# Fitting a minibinder to a sigma-E factor

A site that mixes exposed hydrophobic side chains with acidic and basic ones poses a double problem: a binder has to cover the nonpolar surface while accommodating the charges beside it. Here that site belonged to an actinomycete RNA polymerase sigma-70 factor of the sigma-E family.

Target sequence: MYLVKEVTLGTDTVLDPAELYRTHRPGLVRLAVLLPGDRGLAEDVVQDAFLALFRRPPLDDPAGAGGYLRVSVVNGARSAHRRAARRLRHRTGDRDDAPPADTGVLLDEEHREVLAAVRRLPRRQREVLVLRYWAGLSEAEIAETLGVSRGTVKTCASRALAKLEGELR

Starting minibinder: PASYEDLPDKLQRFFRRRAERNPENYLEDSLLAIRMHVRLRRYARSGVSPEEIQRKLVRFAQTFSDYFSDEEFDELRAILQ

This is the structural model for those sequences.
Amino acid sequence: MYLVKEVTLGTDTVLDPAELYRTHRPGLVRLAVLLPGDRGLAEDVVQDAFLALFRRPPLDDPAGAGGYLRVSVVNGARSAHRRAARRLRHRTGDRDDAPPADTGVLLDEEHREVLAAVRRLPRRQREVLVLRYWAGLSEAEIAETLGVSRGTVKTCASRALAKLEGELR
Amino acid sequence: PASYEDLPDKLQRFFRRRAERNPENYLEDSLLAIRMHVRLRRYARSGVSPEEIQRKLVRFAQTFSDYFSDEEFDELRAILQ
């Protein structure tokens, strides 16, 4: 006899799937839009990240659900971007609009400037920065996720931050 | 203060712990962490003393003091010192 198993996040805490969705989804959509630039794909990527979390074996650390979801969104956005690029010939070249700027607690002008600056980074530099700060990954974990050396991660992070220094006031 | 090389990691861990307890804040916390790290890099390159770097970072953090509980802000201040 099998028990139908809820998502188990490590040891003591089993989070309600509906509460995880409600709590994390808005920020994950905003994160996802930063990466591919296609809002419709961003929502699909976020939905797939939740499905992946709920279908996998329990995480070792119950506090890791947010991190798992953020990494899953970044990986999904990379795949979605590649697929969208291949389909571009069939579309008339319609472009996604910029994401909505005002869906957070600290949505001031400097906040928007940081987001815009992150979006203007070269793709690899943006991915490294997003994985470090939004997903909370170590340099080693970022290197593994992106399939690059740790030296490349360090260089990308340094260059990304240097560009932000020059653009932000 | 500790080495400024370690400060970005300490700040990242502080904001990550907050975001894990209050996931609705993780975007804003991540942006604040980036803004502080960028300021740290800028000040370190300008050649000002470590004590002045500390004062400037604490002053920046104070512009967001209402965003934090008193206990959280005390922890953040201790990290910056």

All structures and outcomes came from computed models of the complex, and none was measured. Each mutant was compared with the reference, the best design up to that point. Every change was made in the 81-residue binder, so higher residue numbers belong to the target, and lower-numbered target residues are identified as such.

## Along the second helix

P23A with L32E was predicted to be deleterious. Near the start of the binder's second helix, proline had rested against target T23 and H24, whereas alanine only grazed target R30. E32 gained a hydrogen bond to H111 where leucine had had no steady partner. The lost packing may have outweighed that bond, but neither change was tested alone.

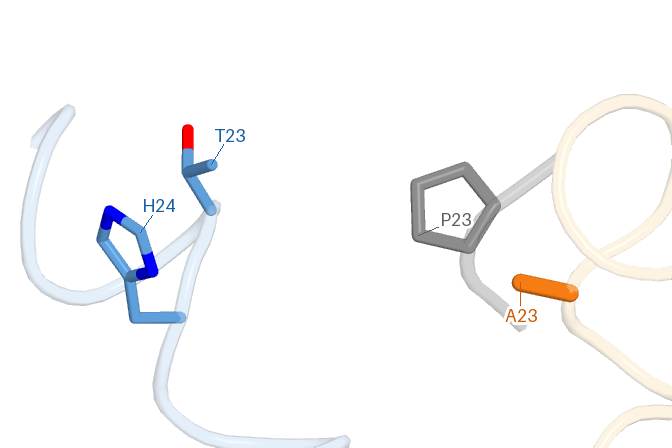
P23A beside target T23 and H24, with the old side chain in gray, the new one in orange and target residues in blue. These views use one predicted model apiece and draw its polar contacts as dashes; only those that persist from model to model count as bonds in the text.

L31S was predicted to be neutral and was not kept. Leucine had lain against target H111, V114, L115 and W134. Serine reached only the first two, but it hydrogen-bonded to H111, which perhaps compensated for covering less nonpolar surface.

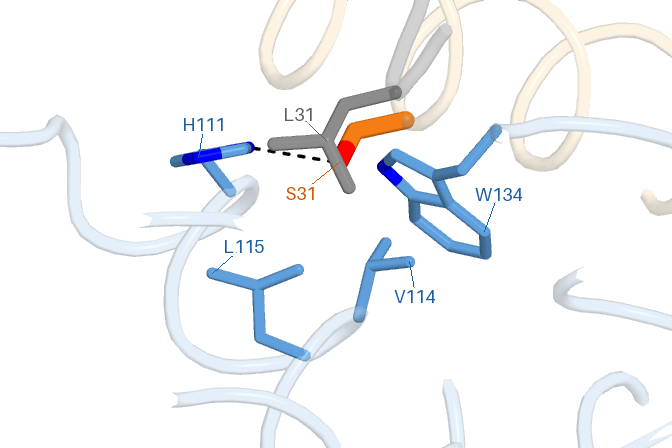
L31S among target H111, V114, L115 and W134.

E24K with R35L scored about level with the starting design, which remained the reference. Position 24 only skimmed the target in either form. L35 gave up the arginine's salt bridge to E110 but still touched V114, as binder I34 now did too. The bridge therefore seemed dispensable in this setting.

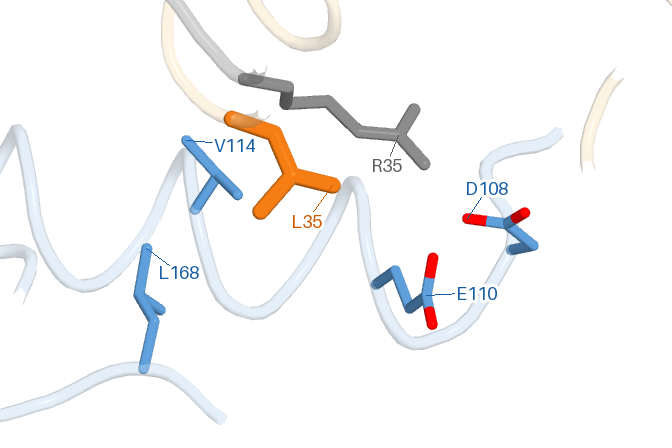
R35L with target D108, E110, V114 and L168.

## The first helix and the target loop

R16L raised the predicted affinity and became the reference. In the first helix, arginine had leaned on target loop residue G136 and hydrogen-bonded to its backbone. Leucine kept the packing without the bond, so the contacts did not explain the gain. A less flexible, uncharged side chain may simply have cost less to hold there.

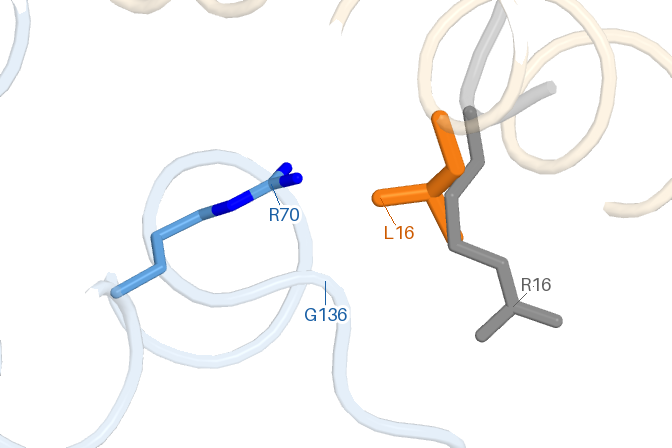
R16L near target R70 and G136.

## The central patch and its charged borders

A mutant combining A19R, Y26E, H37F and R45E scored below the new reference. R19 bonded to the backbone of Y133 and W134 but approached the like charge of target R70. E26 lost the tyrosine's hydrogen bond to target H24 and most of its packing. F37 touched Y133 without the histidine's hydrogen bond, and E45 lost the salt bridge to E165. Any of these could have contributed.

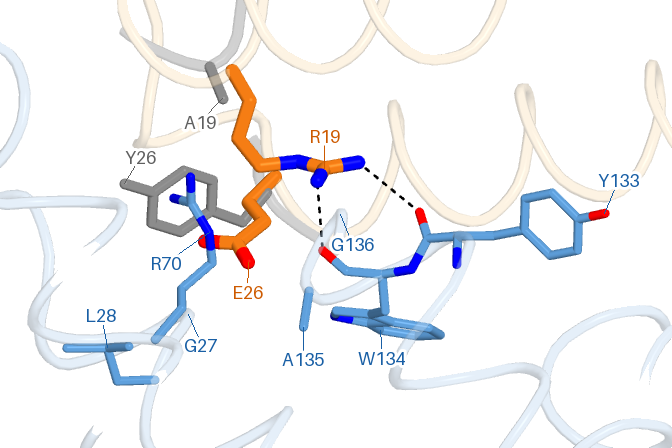
Y26E and A19R with target G27, L28, R70 and Y133 through G136.

L31E with H37Q was less likely to bind, by the model. The binder shifted, and E31 retained only V114 from the leucine's broad footing. Q37 lay against Y133 instead of hydrogen-bonding to it. Since serine had been tolerated at 31, the cost of removing water from a carboxylate was a more plausible cause than lost packing alone, although the two changes were not separated.

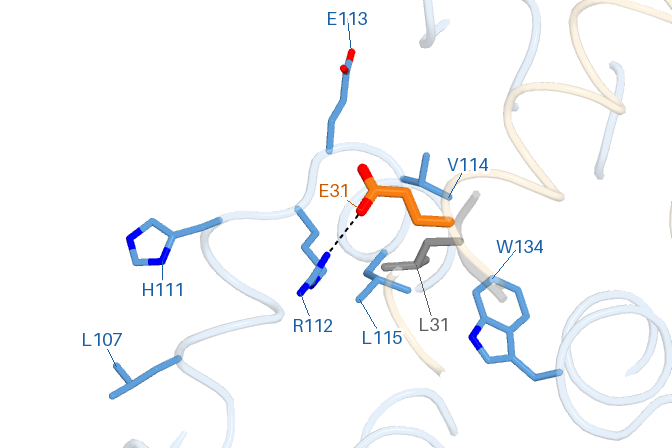
L31E with target L107, H111 through L115, and W134.

R35E alone gave a much lower predicted affinity. Glutamate still touched V114 but lost the packing against E110 and H111, along with the E110 salt bridge. Leucine had forfeited that bridge with little apparent effect, so the likelier problem was bringing a negative charge to an acidic stretch of the target.

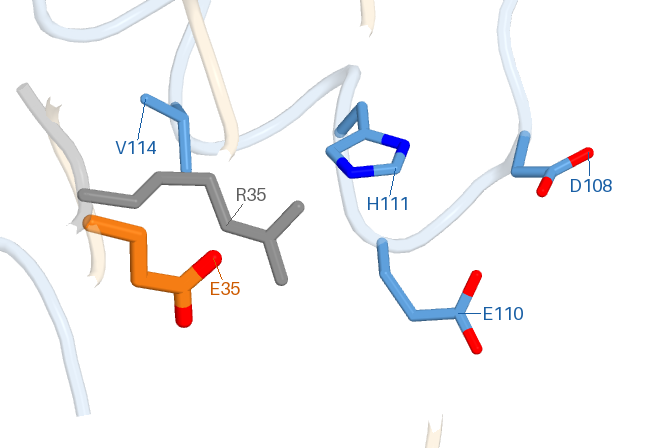
R35E beside target D108, E110, H111 and V114.

I34R was predicted to be strongly deleterious. Isoleucine had nestled among target V114, Y133 and W134, and with arginine there the model could not place the binder reliably. No new contacts could be read, but a long, charged side chain presumably fitted poorly into this hydrophobic cluster.

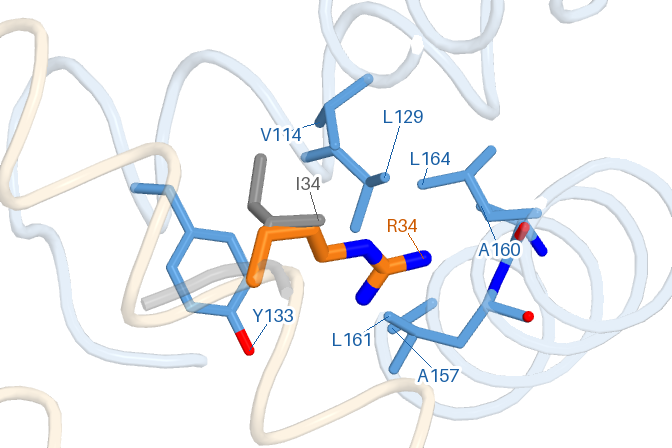
I34R laid onto the reference pose, with target residues including V114, L129, Y133, L161 and L164.

L31Y with R42H scored far below the reference. Tyrosine kept the leucine's partners except L107, although its larger, polar-tipped ring may have sat awkwardly among them. Farther along the helix, H42 still bonded to E165 but no longer reached L168 or R169.

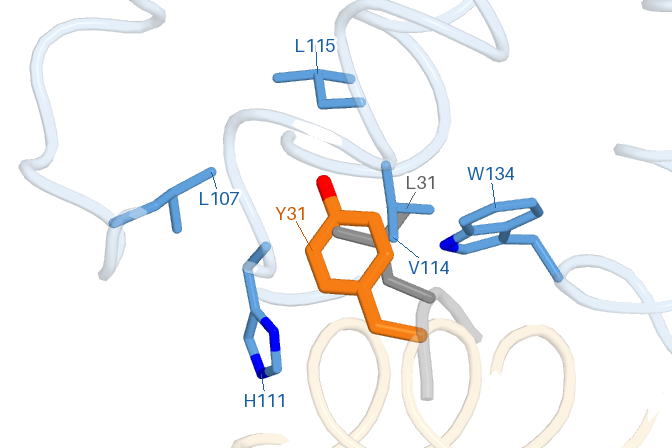
L31Y among target L107, H111, V114, L115 and W134.

Together, Q12Y, Y26Q, H37V and R45Y made binding much less likely in the model. Y12 exchanged a hydrogen bond to the R132 backbone for packing against Y133 and W134, and Q26 moved to target V29 and R30. V37 could not hydrogen-bond to Y133, while Y45 lost hold of E165. The combined loss of polar interactions was a reasonable explanation, with no single change identifiable as the cause.

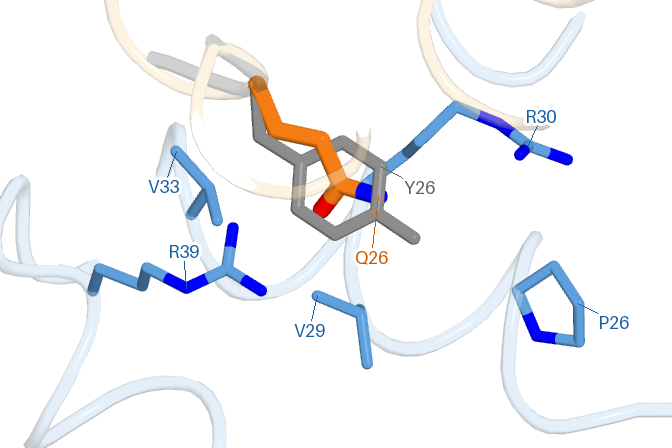
Y26Q, with the old binder laid onto the new pose, near target P26, V29, R30, V33 and R39.

R42H by itself lowered the predicted affinity. Arginine had donated hydrogen bonds to the backbone of E165 and L168 at the target's C-terminal end, whereas the shorter histidine merely rested against E165. The penalty was smaller than for L31Y with R42H, suggesting that the tyrosine had carried a cost of its own.

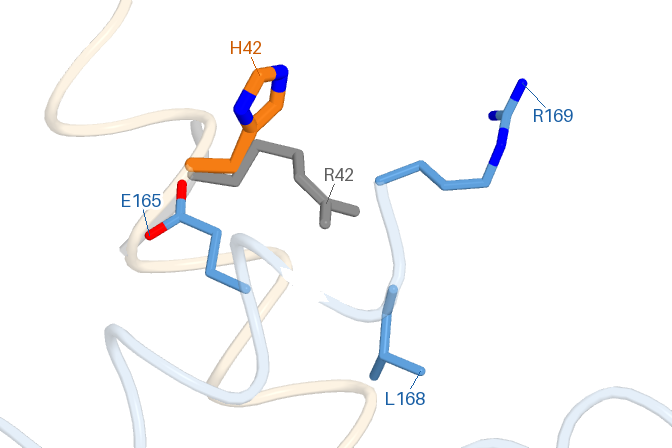
R42H beside target E165, L168 and R169.

## Around target R132 to W134

Q12R, E28Q, S30G and H37Q were jointly predicted to be beneficial, and all four joined R16L in the reference. R12 kept the bond to the R132 backbone and added packing against Y133, despite the nearby positive charge. Q28 traded a salt bridge with target R30 for contact with L107. G30 and Q37 both gave up hydrogen bonds to Y133, while the backbone of binder L27 gained one to W134. Glycine may have allowed a closer approach, but the credit belonged to the set.

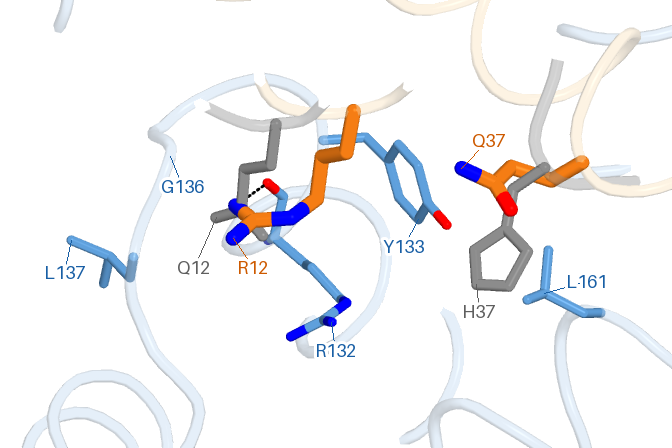
Q12R and H37Q with target R132, Y133, G136, L137 and L161.

The mutant carrying L16I, G30K, R41K and R45V scored far below this reference. I16 kept G136 but lost W134, and K30 put a long side chain against W134, bonding to its backbone. K41 hydrogen-bonded to S158, but neither it nor V45 preserved a salt bridge to E165, although binder R42 formed one. Poorer charge pairing or crowding at position 30 could each have mattered.

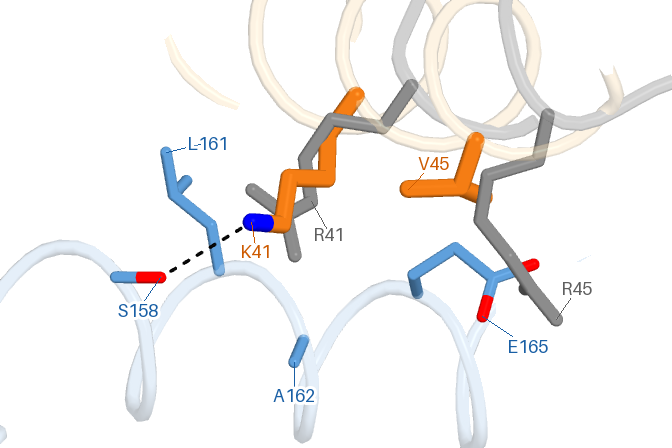
R41K and R45V with target S158, L161, A162 and E165.

## The two ends of the second helix

Y26A with L27I gave a higher predicted affinity, and both changes were carried forward. The two positions kept their backbone hydrogen bonds to W134 and now packed against target R30, with I27 leaving the leucine's contacts on target L34, T103 and L107. Binder Q37 also gained a hydrogen bond to Y133. The tyrosine ring had had no steady partner in the previous reference, so the pair may have let the helix settle better at little cost.

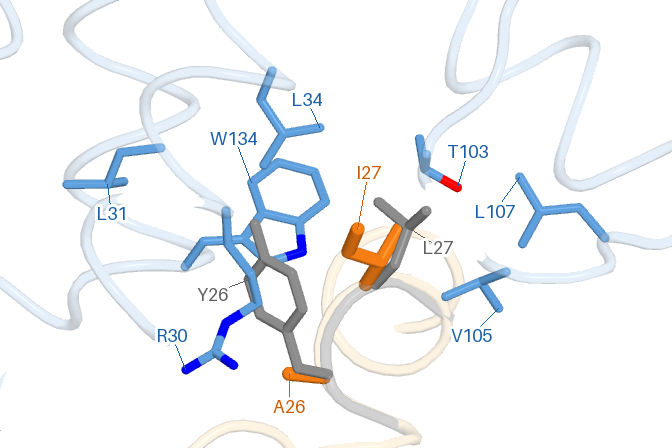
Y26A and L27I near target R30, L31, L34, T103, V105, L107 and W134.

R42L was neutral in the prediction, leaving the reference unchanged. Leucine touched E165 but lost the arginine's hydrogen bonds to the target backbone. Meanwhile binder R39 bonded to the R169 backbone, and R35 switched its salt bridge from E110 to E113. Such compensation might explain why leucine was tolerated when histidine was not, since the lost bonds alone could not.

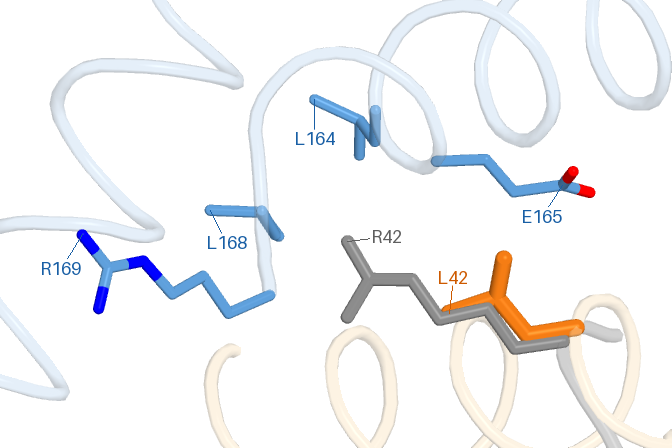
R42L beside target L164, E165, L168 and R169.

## The whole interface

The best design carried Q12R, R16L, Y26A, L27I, E28Q, S30G and H37Q. It scored far above the starting design, and its interface was predicted with confidence.

Final sequence: PASYEDLPDKLRRFFLRRAERNPENAIQDGLLAIRMQVRLRRYARSGVSPEEIQRKLVRFAQTFSDYFSDEEFDELRAILQ

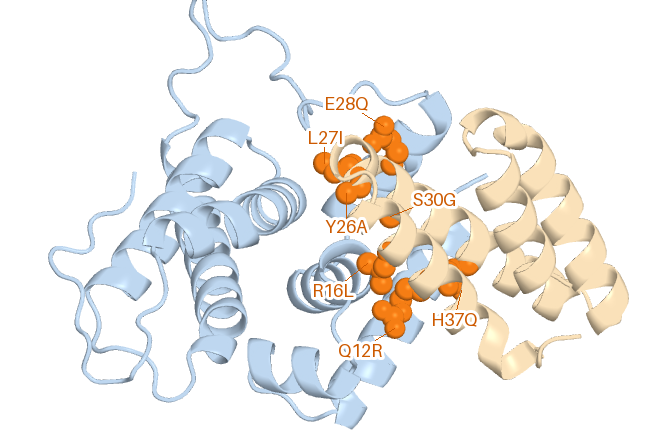
The final complex, with the target in pale blue, the binder in pale orange and the side chains that differ from the start as orange spheres.

The predictions favored a helix that laid aliphatic side chains, binder L31, I34 and V38, along the target surface formed by V114, L115, L129, Y133, W134 and L164. Position 34 appeared to need a hydrophobic residue, although only arginine was tried against it. Position 31 accepted leucine or serine. At the borders, the preferred designs kept R35 near target E110 and R41 and R45 near E165, though the latter two were never changed alone. Either arginine or leucine served at 42.

On the first helix, the models preferred leucine to arginine at 16, with D9 and R12 engaging target R132. Small residues at 26 and 30, isoleucine at 27, glutamine at 28 and 37, and arginine at 12 were supported only as parts of combinations. The clearest things to avoid were arginine in the hydrophobic center at 34, an acid at 35 and histidine at 42, with less direct evidence against glutamate or tyrosine at 31.